How does an antibody grip a surface where exposed hydrophobic side chains lie among charged and polar groups? Covering the greasy parts releases water, but any polar group buried along with them needs a new partner. That is the problem at this site on a bacterial RidA family protein, which spans a helical face, a strand and nearby loops.

The target sequence is: MKIFFFALSIAVGCSTPARAQSVTHIQTQSAGIATGVWVGAKGTPAVYGNTLSQAENAFTKIQTLLKEQGLGMGDIVMMRVYMAADPAMDNKLDFAGMNTAYAKFFGTPEQPNKPARSTVQVAALVAAGALLEVEVQAARSSPSVPTQ

The starting antibody Fv is: VH: EVQLQESGPSLVKPSQTLSLTCSVTGDFGSDNFWSWIRKFPGNKLEYMGYIFFFDDIDYHPSLKSRISITRDTSKNQYYLQLNSVTTEDTATYYCASFDDFVWGAGTTVTVSS VL: DIVLTQSPATLSVTPGDSVSLSCRASQSRYGVVHWYQQKSHESPRLLIKYNSIRASGIPSRFSGSGSGTDFTLSINSVETEDFGMYFCQQYYNNRSTFGGGTKLEIK

In silico complex, binder last:
């Protein structure tokens, strides 16, 4: 489901200091919250993977959600990565593991754009075994209003 | 874009402390794991350690009794100290960030009487 | 500890030949390696990251492949500027391990 907010367009329609200008921005906000979940046969508990697998899962889910909105990973303008310490990595962030997944979706020849990104460590995520949560904001660029 | 440059002495006597500085220029401000690497004669590369924040430091087990890595963020600099050097510490020393895949130019240090 | 074994240690070729350099890891960490070229008196130059992604400015004659513990750097039609040392690297838990290198030299 898309949430649309109208930006107020400001038209400037007189001589040199007052020019007609109308900018319409459609901001589509899509947030992806993902943990690495391996789901076995129906009715079995979910099994969480390591930081790398959880990050791959999160970016894949985000990509799918953006595609349903007609957007791609290159339309992301802001990314927030929330990481918990990985017990398998001496209770430190597995930053290299997260970046290994990230490199599959960003900075490739097919998708060269990298969003602004904040990465923070948290004491824990809500789901037991969750090591990473990713939130994104994406936008579709509007063309400039043509001059008459 | 991040750039790295090592500085320090090119000659150190056995049993002394080797001290090197890595100066970081460019778009500095991202959190990086700053590494020290050395290359021995014969082209073997050895990871020596990293610093992230002052309390998140890693040292190669073979060096941890003699190595110290520190930083001064106000100067955009990171430091290597290697105590009690021998001729086997003769190498080209690099600072590097593998989060950005950047290396310094390297500095050759000879340990000799 | 992780060991990266590169083979062959030396590879002698004529310009125009196509070659493959091997890197084998003792453990599959992220299942990835990075590849560097190092010429005499220069710092290492990133060629390929994450097994198969060419770094910016690297000619298309360089390619990488592999997964798990077996990785390959391929050079299609070696040029004279390609001679030098080649290293694979595993970057895991913010620590690096390097292979012993392959020397690519003119026959």
């Amino acid at each position: 489901m898309k949430i649309f907010f109208f930006a107020l367009s400001i038209a400037v329609g007189c001589s040199t200091p007052a020019r007609a200008q109308s900018v319409t921005h459609i901001q589509t906000q899509s947030a992806g919250i993902a943990t690495g979940v391996w789901v076995g046969a129906k009715g079995t508990p979910a099994v969480y993977g390591n930081t790398l697998s959880q990050a791959e899962n999160a970016f894949t889910k985000i990509q799918t959600l953006l595609k349903e909105q007609g957007l791609g990973m290159g339309d992301i303008v802001m990314m927030r990565v929330y990481m918990a310490a990985d017990p398998a990595m001496d209770n430190k962030l597995d930053f290299a593991g997260m970046n290994t997944a990230y490199a599959k979706f960003f900075g490739t020849p097919e998708q060269p754009n990298k969003p602004a990104r904040s990465t923070v460590q948290v004491a824990a995520l809500v789901a037991a075994g969750a090591l990473l949560e990713v939130e994104v904001q994406a936008a579709r660029s509007s063309p400039s209003v043509p001059t008459q | 874009e991040v750039q790295l440059q090592e500085s320090g002495p090119s000659l150190v006597k056995p049993s002394q402390t080797l001290s090197l500085t890595c100066s970081v220029t460019g778009d500095f401000g991202s959190d990086n794991f700053w590494s020290w690497i050395r290359k021995f004669p014969g082209n073997k590369l050895e990871y020596m350690g990293y610093i992230f924040f002052f309390d998140d430091i890693d040292y190669h087990p073979s060096l941890k009794s003699r190595i110290s890595i520190t930083r001064d963020t106000s100067k955009n600099q990171y430091y290597l100290q290697l105590n009690s050097v021998t001729t086997e510490d003769t190498a080209t020393y690099y600072c590097a960030s593998f989060d950005d895949f950047v290396w310094g130019a390297g500095t050759t240090v000879t340990v000799s009487s | 500890d992780i060991v990266l074994t590169q083979s062959p240690a030396t590879l002698s070729v004529t310009p125009g030949d196509s070659v493959s350099l091997s890197c084998r890891a003792s453990q599959s960490r992220y299942g990835v390696v990075h590849w560097y070229q190092q010429k005499s008196h220069e710092s290492p130059r990133l060629l390929i990251k994450y097994n198969s992604i060419r770094a910016s400015g690297i000619p298309s004659r360089f390619s990488g492949s592999g997964s798990g513990t077996d990785f390959t750097l391929s050079i299609n039609s070696v040029e004279t500027e390609d001679f030098g040392m080649y290293f694979c690297q595993q970057y895991y838990n913010n620590r690096s391990t390097f292979g012993g290198g392959t020397k690519l030299e003119i026959k």

Binder residues carry H: for the heavy chain or L: for the light chain, and target residues have no prefix. Numbering runs sequentially along each chain, without an antibody numbering scheme. Every structure and outcome here is a computed prediction, untested by experiment.

At the start, L:Y30 lies against L52, D94, A96 and G97, and L:Y50 covers N99, T100 and A103. H:F33 touches F95, while H:D56 forms a salt bridge with K92. Each new design is built on the best design so far and compared with it.

H:I57T: keep or toss, going by predicted binding? Either, since it is about the same. The isoleucine in CDR-H2 only grazes K92, and the smaller, polar threonine makes no lasting contact, so little seems to be at stake. The starting design stays.

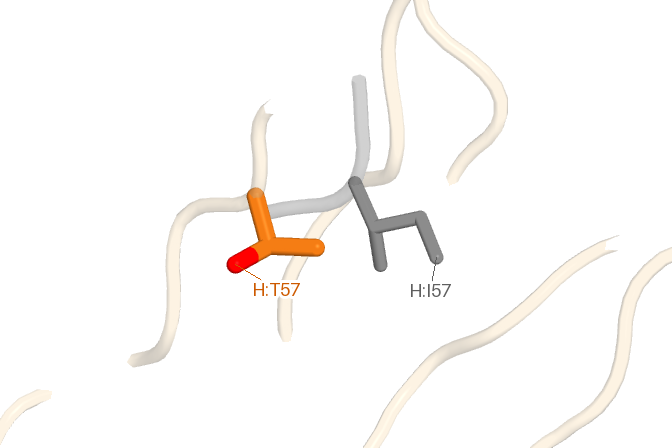
H:I57T, with no target residue near enough to draw; close-ups show the old side chain in gray, the new in orange and target residues in blue. Here and below, any dashes link polar atoms that lie close in one sampled model; only those that persist from model to model count as bonds in the text.

How would you classify the predicted effect of H:D99T on affinity: enhancing, neutral or detrimental? Detrimental, so it is dropped. The aspartate in CDR-H3 just brushes F95 and N99, yet with threonine the antibody has no reliable placement on the target. Such light contacts do not explain the loss.

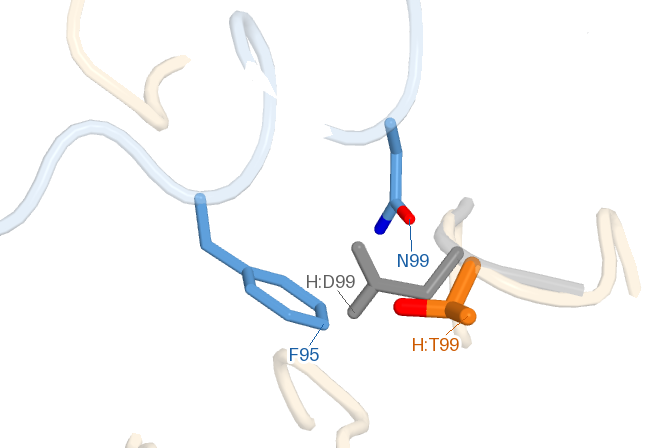
H:D99T beside F95 and N99.

Do L:Y30H, L:Y92K and L:R95K together bring a predicted gain in affinity? No, it falls sharply, and the binding arrangement becomes uncertain. Besides its packing, L:Y30 in CDR-L1 hydrogen-bonds to D94 and the G97 backbone. In CDR-L3, L:Y92 rests on M89 and L:R95 skims D90. The shorter histidine may miss the tyrosine's partners, but the three edits cannot be judged separately.

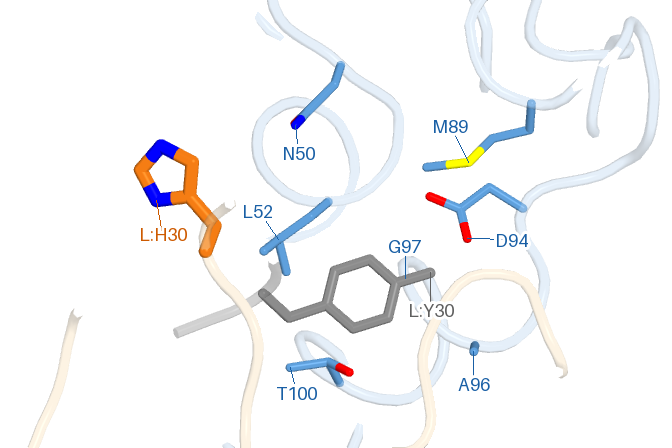
L:Y30H laid onto the earlier design's pose, near L52, D94, A96 and G97.

Would you keep or toss L:Y30S on its own? Toss; predicted binding is far worse, with no dependable pose. Serine retains a hydroxyl but lacks the ring that covers L52, A96 and G97, and it is probably too short to reproduce the tyrosine's hydrogen bonds.

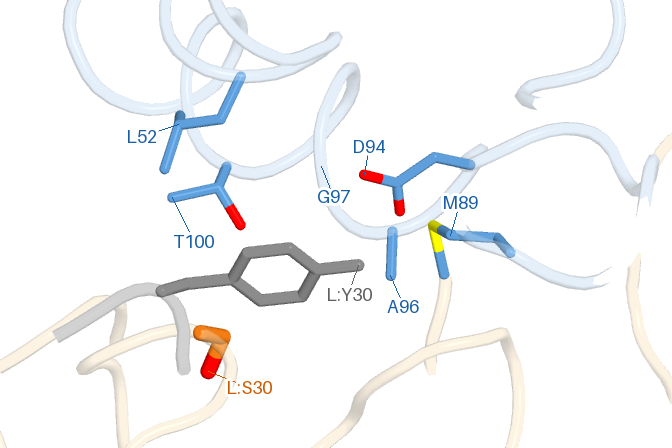
L:Y30S with L52, D94, A96 and G97.

Is L:Y30K expected to be enhancing, neutral or detrimental? Strongly detrimental, again leaving the complex poorly defined. Lysine has length and a charge that could pair with D94, but a flexible chain is a poor substitute for a flat ring. Taken with serine, this suggests that the spot needs the ring's shape as well as a polar tip.

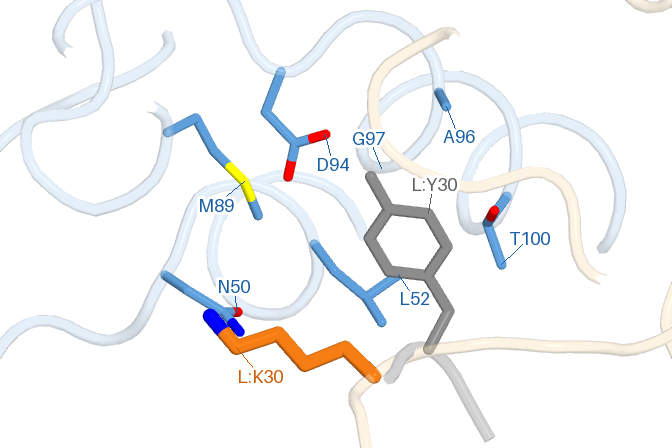
L:Y30K laid onto the earlier design's pose, near L52, D94, A96 and G97.

Does L:Y30K raise predicted affinity when joined by H:I57W and L:N93I? No, it is far lower, and no credible pose emerges. The added edits put hydrophobic bulk where H:I57 grazes K92 and where L:N93 meets M89. Lysine alone already causes a large loss, so we learn only that these two do not rescue it. The starting design still leads.

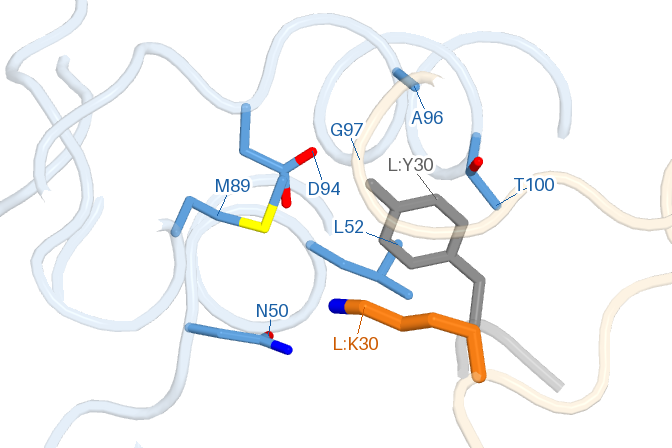
L:Y30K, one of this design's three edits, near L52, D94 and G97.

H:D99T, L:I53Q and L:Y91I together: keep or toss? Keep; predicted binding improves, and this becomes the best design so far. In CDR-L2, L:I53 scarcely reaches A103, T108 and P109, whereas glutamine's amide hydrogen-bonds to the A103 backbone. L:I91 sits against A96 as the tyrosine did, and H:T99 still only brushes F95 and N99.

Elsewhere, H:D31 gains a salt bridge with R117 and L:N94 a hydrogen bond to the A96 backbone, which suggests that the whole interface settles differently. The gain belongs to the set, even though H:D99T was harmful alone.

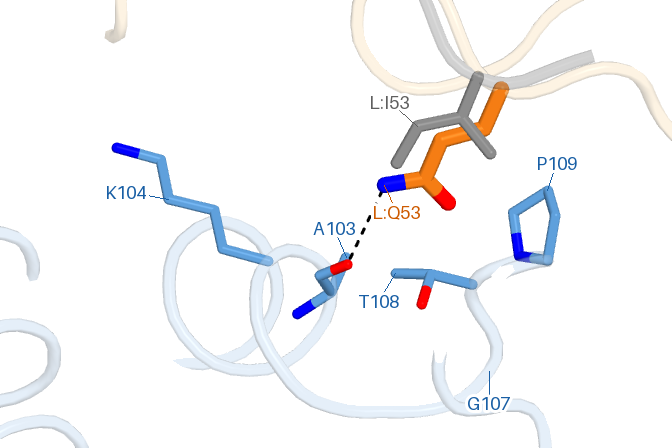
L:I53Q near A103, T108 and P109.

Where does the prediction put L:Y92E: enhancing, neutral or detrimental? Neutral, and it is not adopted. Glutamate gives up the tyrosine's contact with M89, and L:N93 loses a hydrogen bond to D90, but L:R29 gains a salt bridge with D94. These changes may roughly cancel.

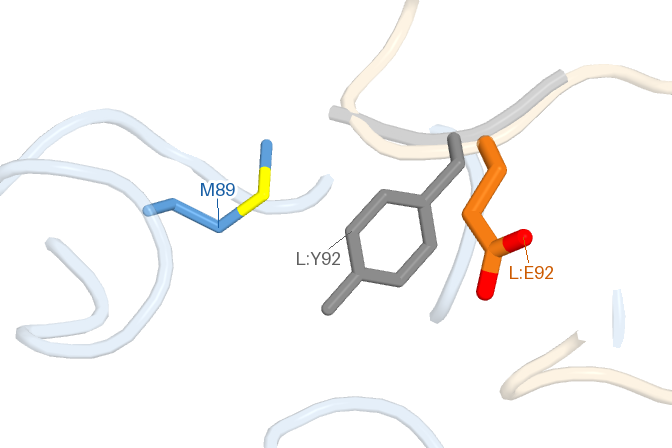
L:Y92E beside M89.

Is H:F52L a predicted gain-of-affinity edit? Yes, affinity is expected to improve, and the leucine is carried forward. The phenylalanine in CDR-H2 has no consistent contact with the target, while leucine nestles against L93 and F95. H:D31 also gains a hydrogen bond to T119. A smaller, branched side chain apparently fits this hydrophobic patch better than a rigid ring.

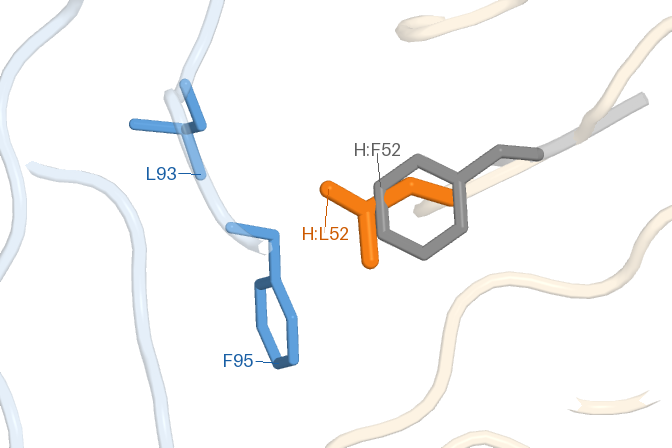
H:F52L with L93 and F95.

Should H:D31M be kept or tossed? Tossed; modelled binding is far worse. The aspartate in CDR-H1 lies against R117, pairs with its charge and hydrogen-bonds to both the backbone and side chain of T119. Methionine touches F95 and T119 but replaces none of those bonds. Hydrophobic contact seems a poor trade for this polar network.

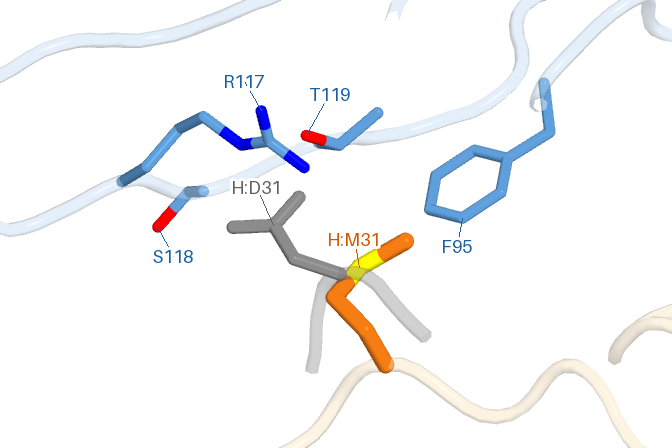
H:D31M among F95, R117 and T119.

Would you call H:F54N enhancing, neutral or detrimental for predicted affinity? Enhancing, and it joins the best design so far. This CDR-H2 phenylalanine also lacks a steady partner, whereas asparagine hydrogen-bonds to Q121, and neighboring H:F53 now reaches V120. L:Y30 and L:Y92 lose contact with M89, and L:N93 loses its bond to D90. The closer fit along the strand appears to outweigh those losses.

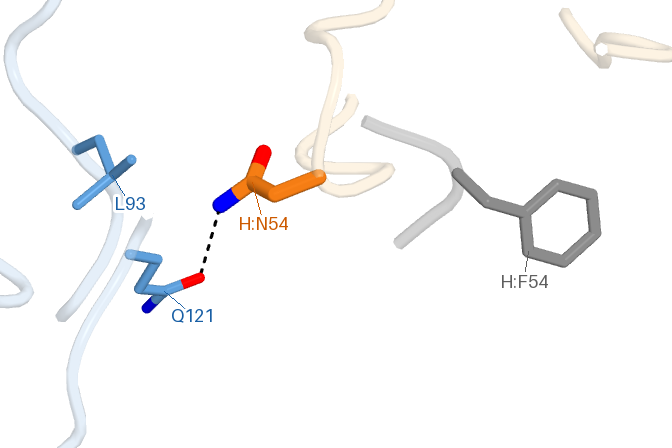
H:F54N near L93 and Q121, with the old binder laid onto the new pose.

Does H:T99D, restoring the original residue, gain predicted affinity? No, it is about unchanged, so threonine stays. By now H:T99 hydrogen-bonds to N99. Aspartate does so too, and adds contact with F95 and a salt bridge with R117, yet these extras bring no net benefit. The early preference for aspartate evidently depends on the rest of the design.

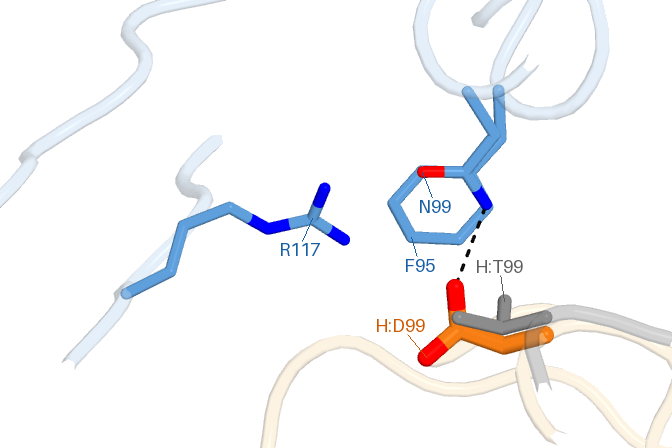
H:T99D with F95, N99 and R117.

Keep or toss the combination of H:D56L, L:Y30E and L:N93D? Toss; predicted binding drops steeply, with no convincing placement. H:D56 lies against K92 and hydrogen-bonds to the L93 backbone, a bond that leucine's side chain cannot make. L:Y30E removes the ring, which now also covers T100, and both light-chain edits bring negative charge near D94, with L:N93D altering a contact with M89. Losing the tyrosine is a likely cause, though it is not isolated here.

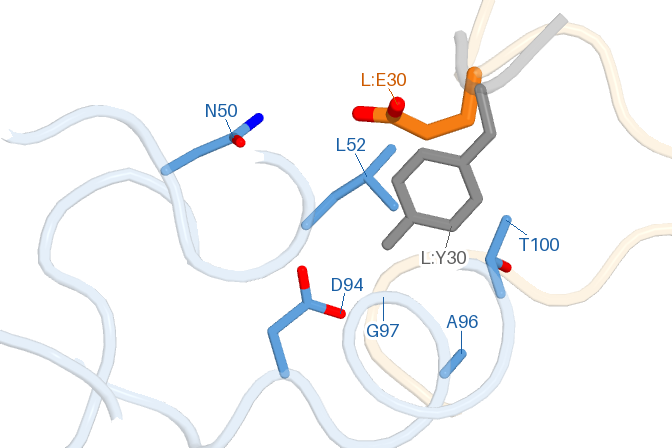
L:Y30E near L52, D94, A96, G97 and T100.

Is the computed effect of L:N94M enhancing, neutral or detrimental? Neutral, so asparagine remains. This CDR-L3 residue touches F95 and hydrogen-bonds to the backbone of L93, F95 and A96. Methionine instead lies against F95 and A96. L:Y92 regains M89, while H:F53 loses V120 and H:D56 loses its bond to L93. Here, unlike at H:D31, packing seems able to stand in for polar bonds.

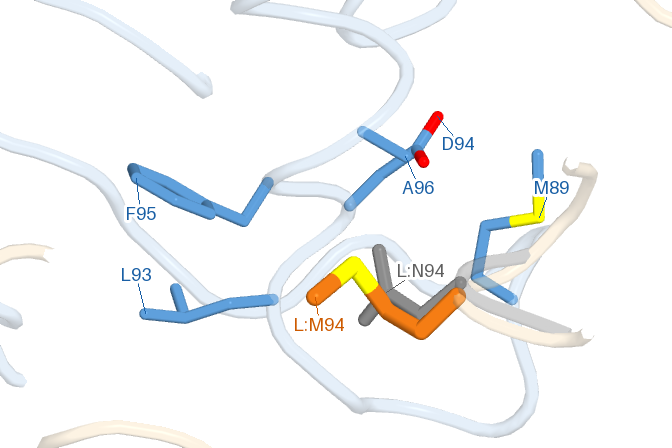
L:N94M beside L93, F95 and A96.

Is L:N93D alone expected to increase affinity? No, it stays about level, and the edit is left out. Aspartate rests on M89 as asparagine does, although its charge sits close to D94 and L:Y30 loses contact with T100. This tolerance suggests that the earlier loss with H:D56L and L:Y30E owes more to one or both of those edits.

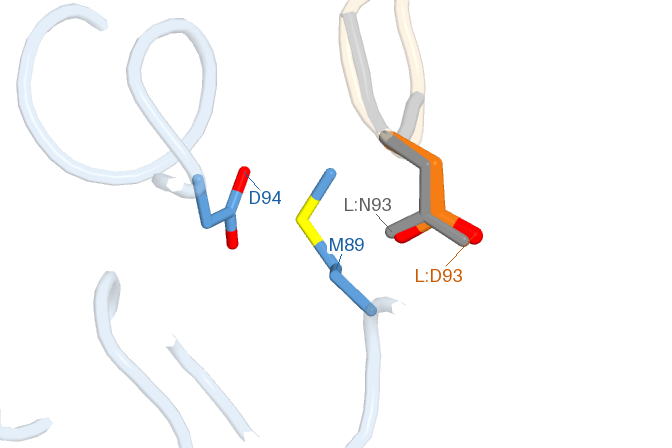
L:N93D with M89 and D94.

L:Y50N: keep or toss, as far as binding goes? Toss; it is predicted to weaken. The tyrosine in CDR-L2 covers T100 and A103 on the helix, while asparagine only skims them and K104. The broad ring probably supplies coverage that a short amide cannot.

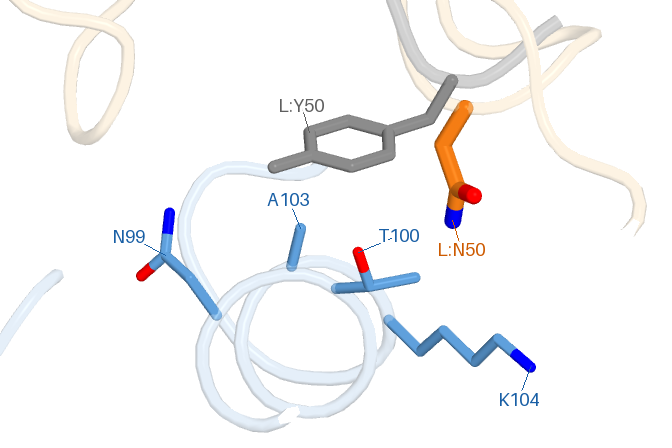
L:Y50N near T100, A103 and K104.

The best design overall carries H:F52L, H:F54N, H:D99T, L:I53Q and L:Y91I. It is predicted to bind far better than the start, with moderate confidence in the modelled interface.

Its sequence is: VH: EVQLQESGPSLVKPSQTLSLTCSVTGDFGSDNFWSWIRKFPGNKLEYMGYILFNDDIDYHPSLKSRISITRDTSKNQYYLQLNSVTTEDTATYYCASFTDFVWGAGTTVTVSS VL: DIVLTQSPATLSVTPGDSVSLSCRASQSRYGVVHWYQQKSHESPRLLIKYNSQRASGIPSRFSGSGSGTDFTLSINSVETEDFGMYFCQQIYNNRSTFGGGTKLEIK

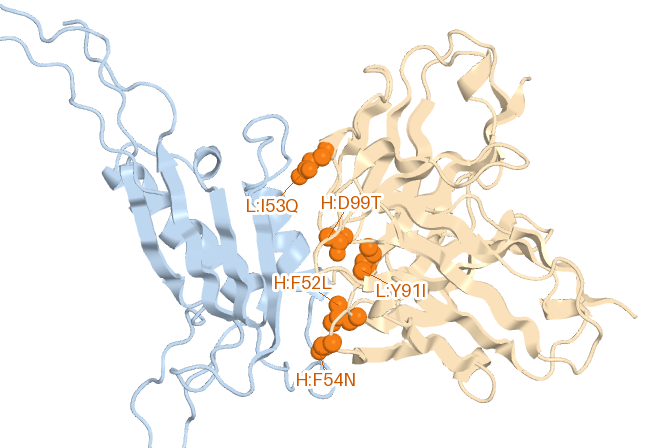
The whole final complex, with the target in pale blue, the binder in pale orange and side chains that differ from the start as orange spheres.

So what does this target want from a binder? On the helical face, the predictions favor two tyrosines: L:Y30, covering L52, A96, G97 and T100 while bonding to D94 and the G97 backbone, and L:Y50 over T100 and A103. Around L93 and F95 they favor well-fitted hydrophobic side chains, with leucine at H:52 alongside H:F33 and H:F53. Along the strand they favor polar partners, an aspartate at H:31 for R117 and T119 and an asparagine at H:54 for Q121. Glutamine at L:53 reaches the A103 backbone, although its benefit is seen only in combination.

The edits to avoid, by these predictions, are those that replace either tyrosine with a small or flexible residue, or trade the charge of H:D31 for hydrophobic contact. H:57 and L:92 through L:94 tolerate the single edits tried, and the choice at H:99 depends on its surroundings.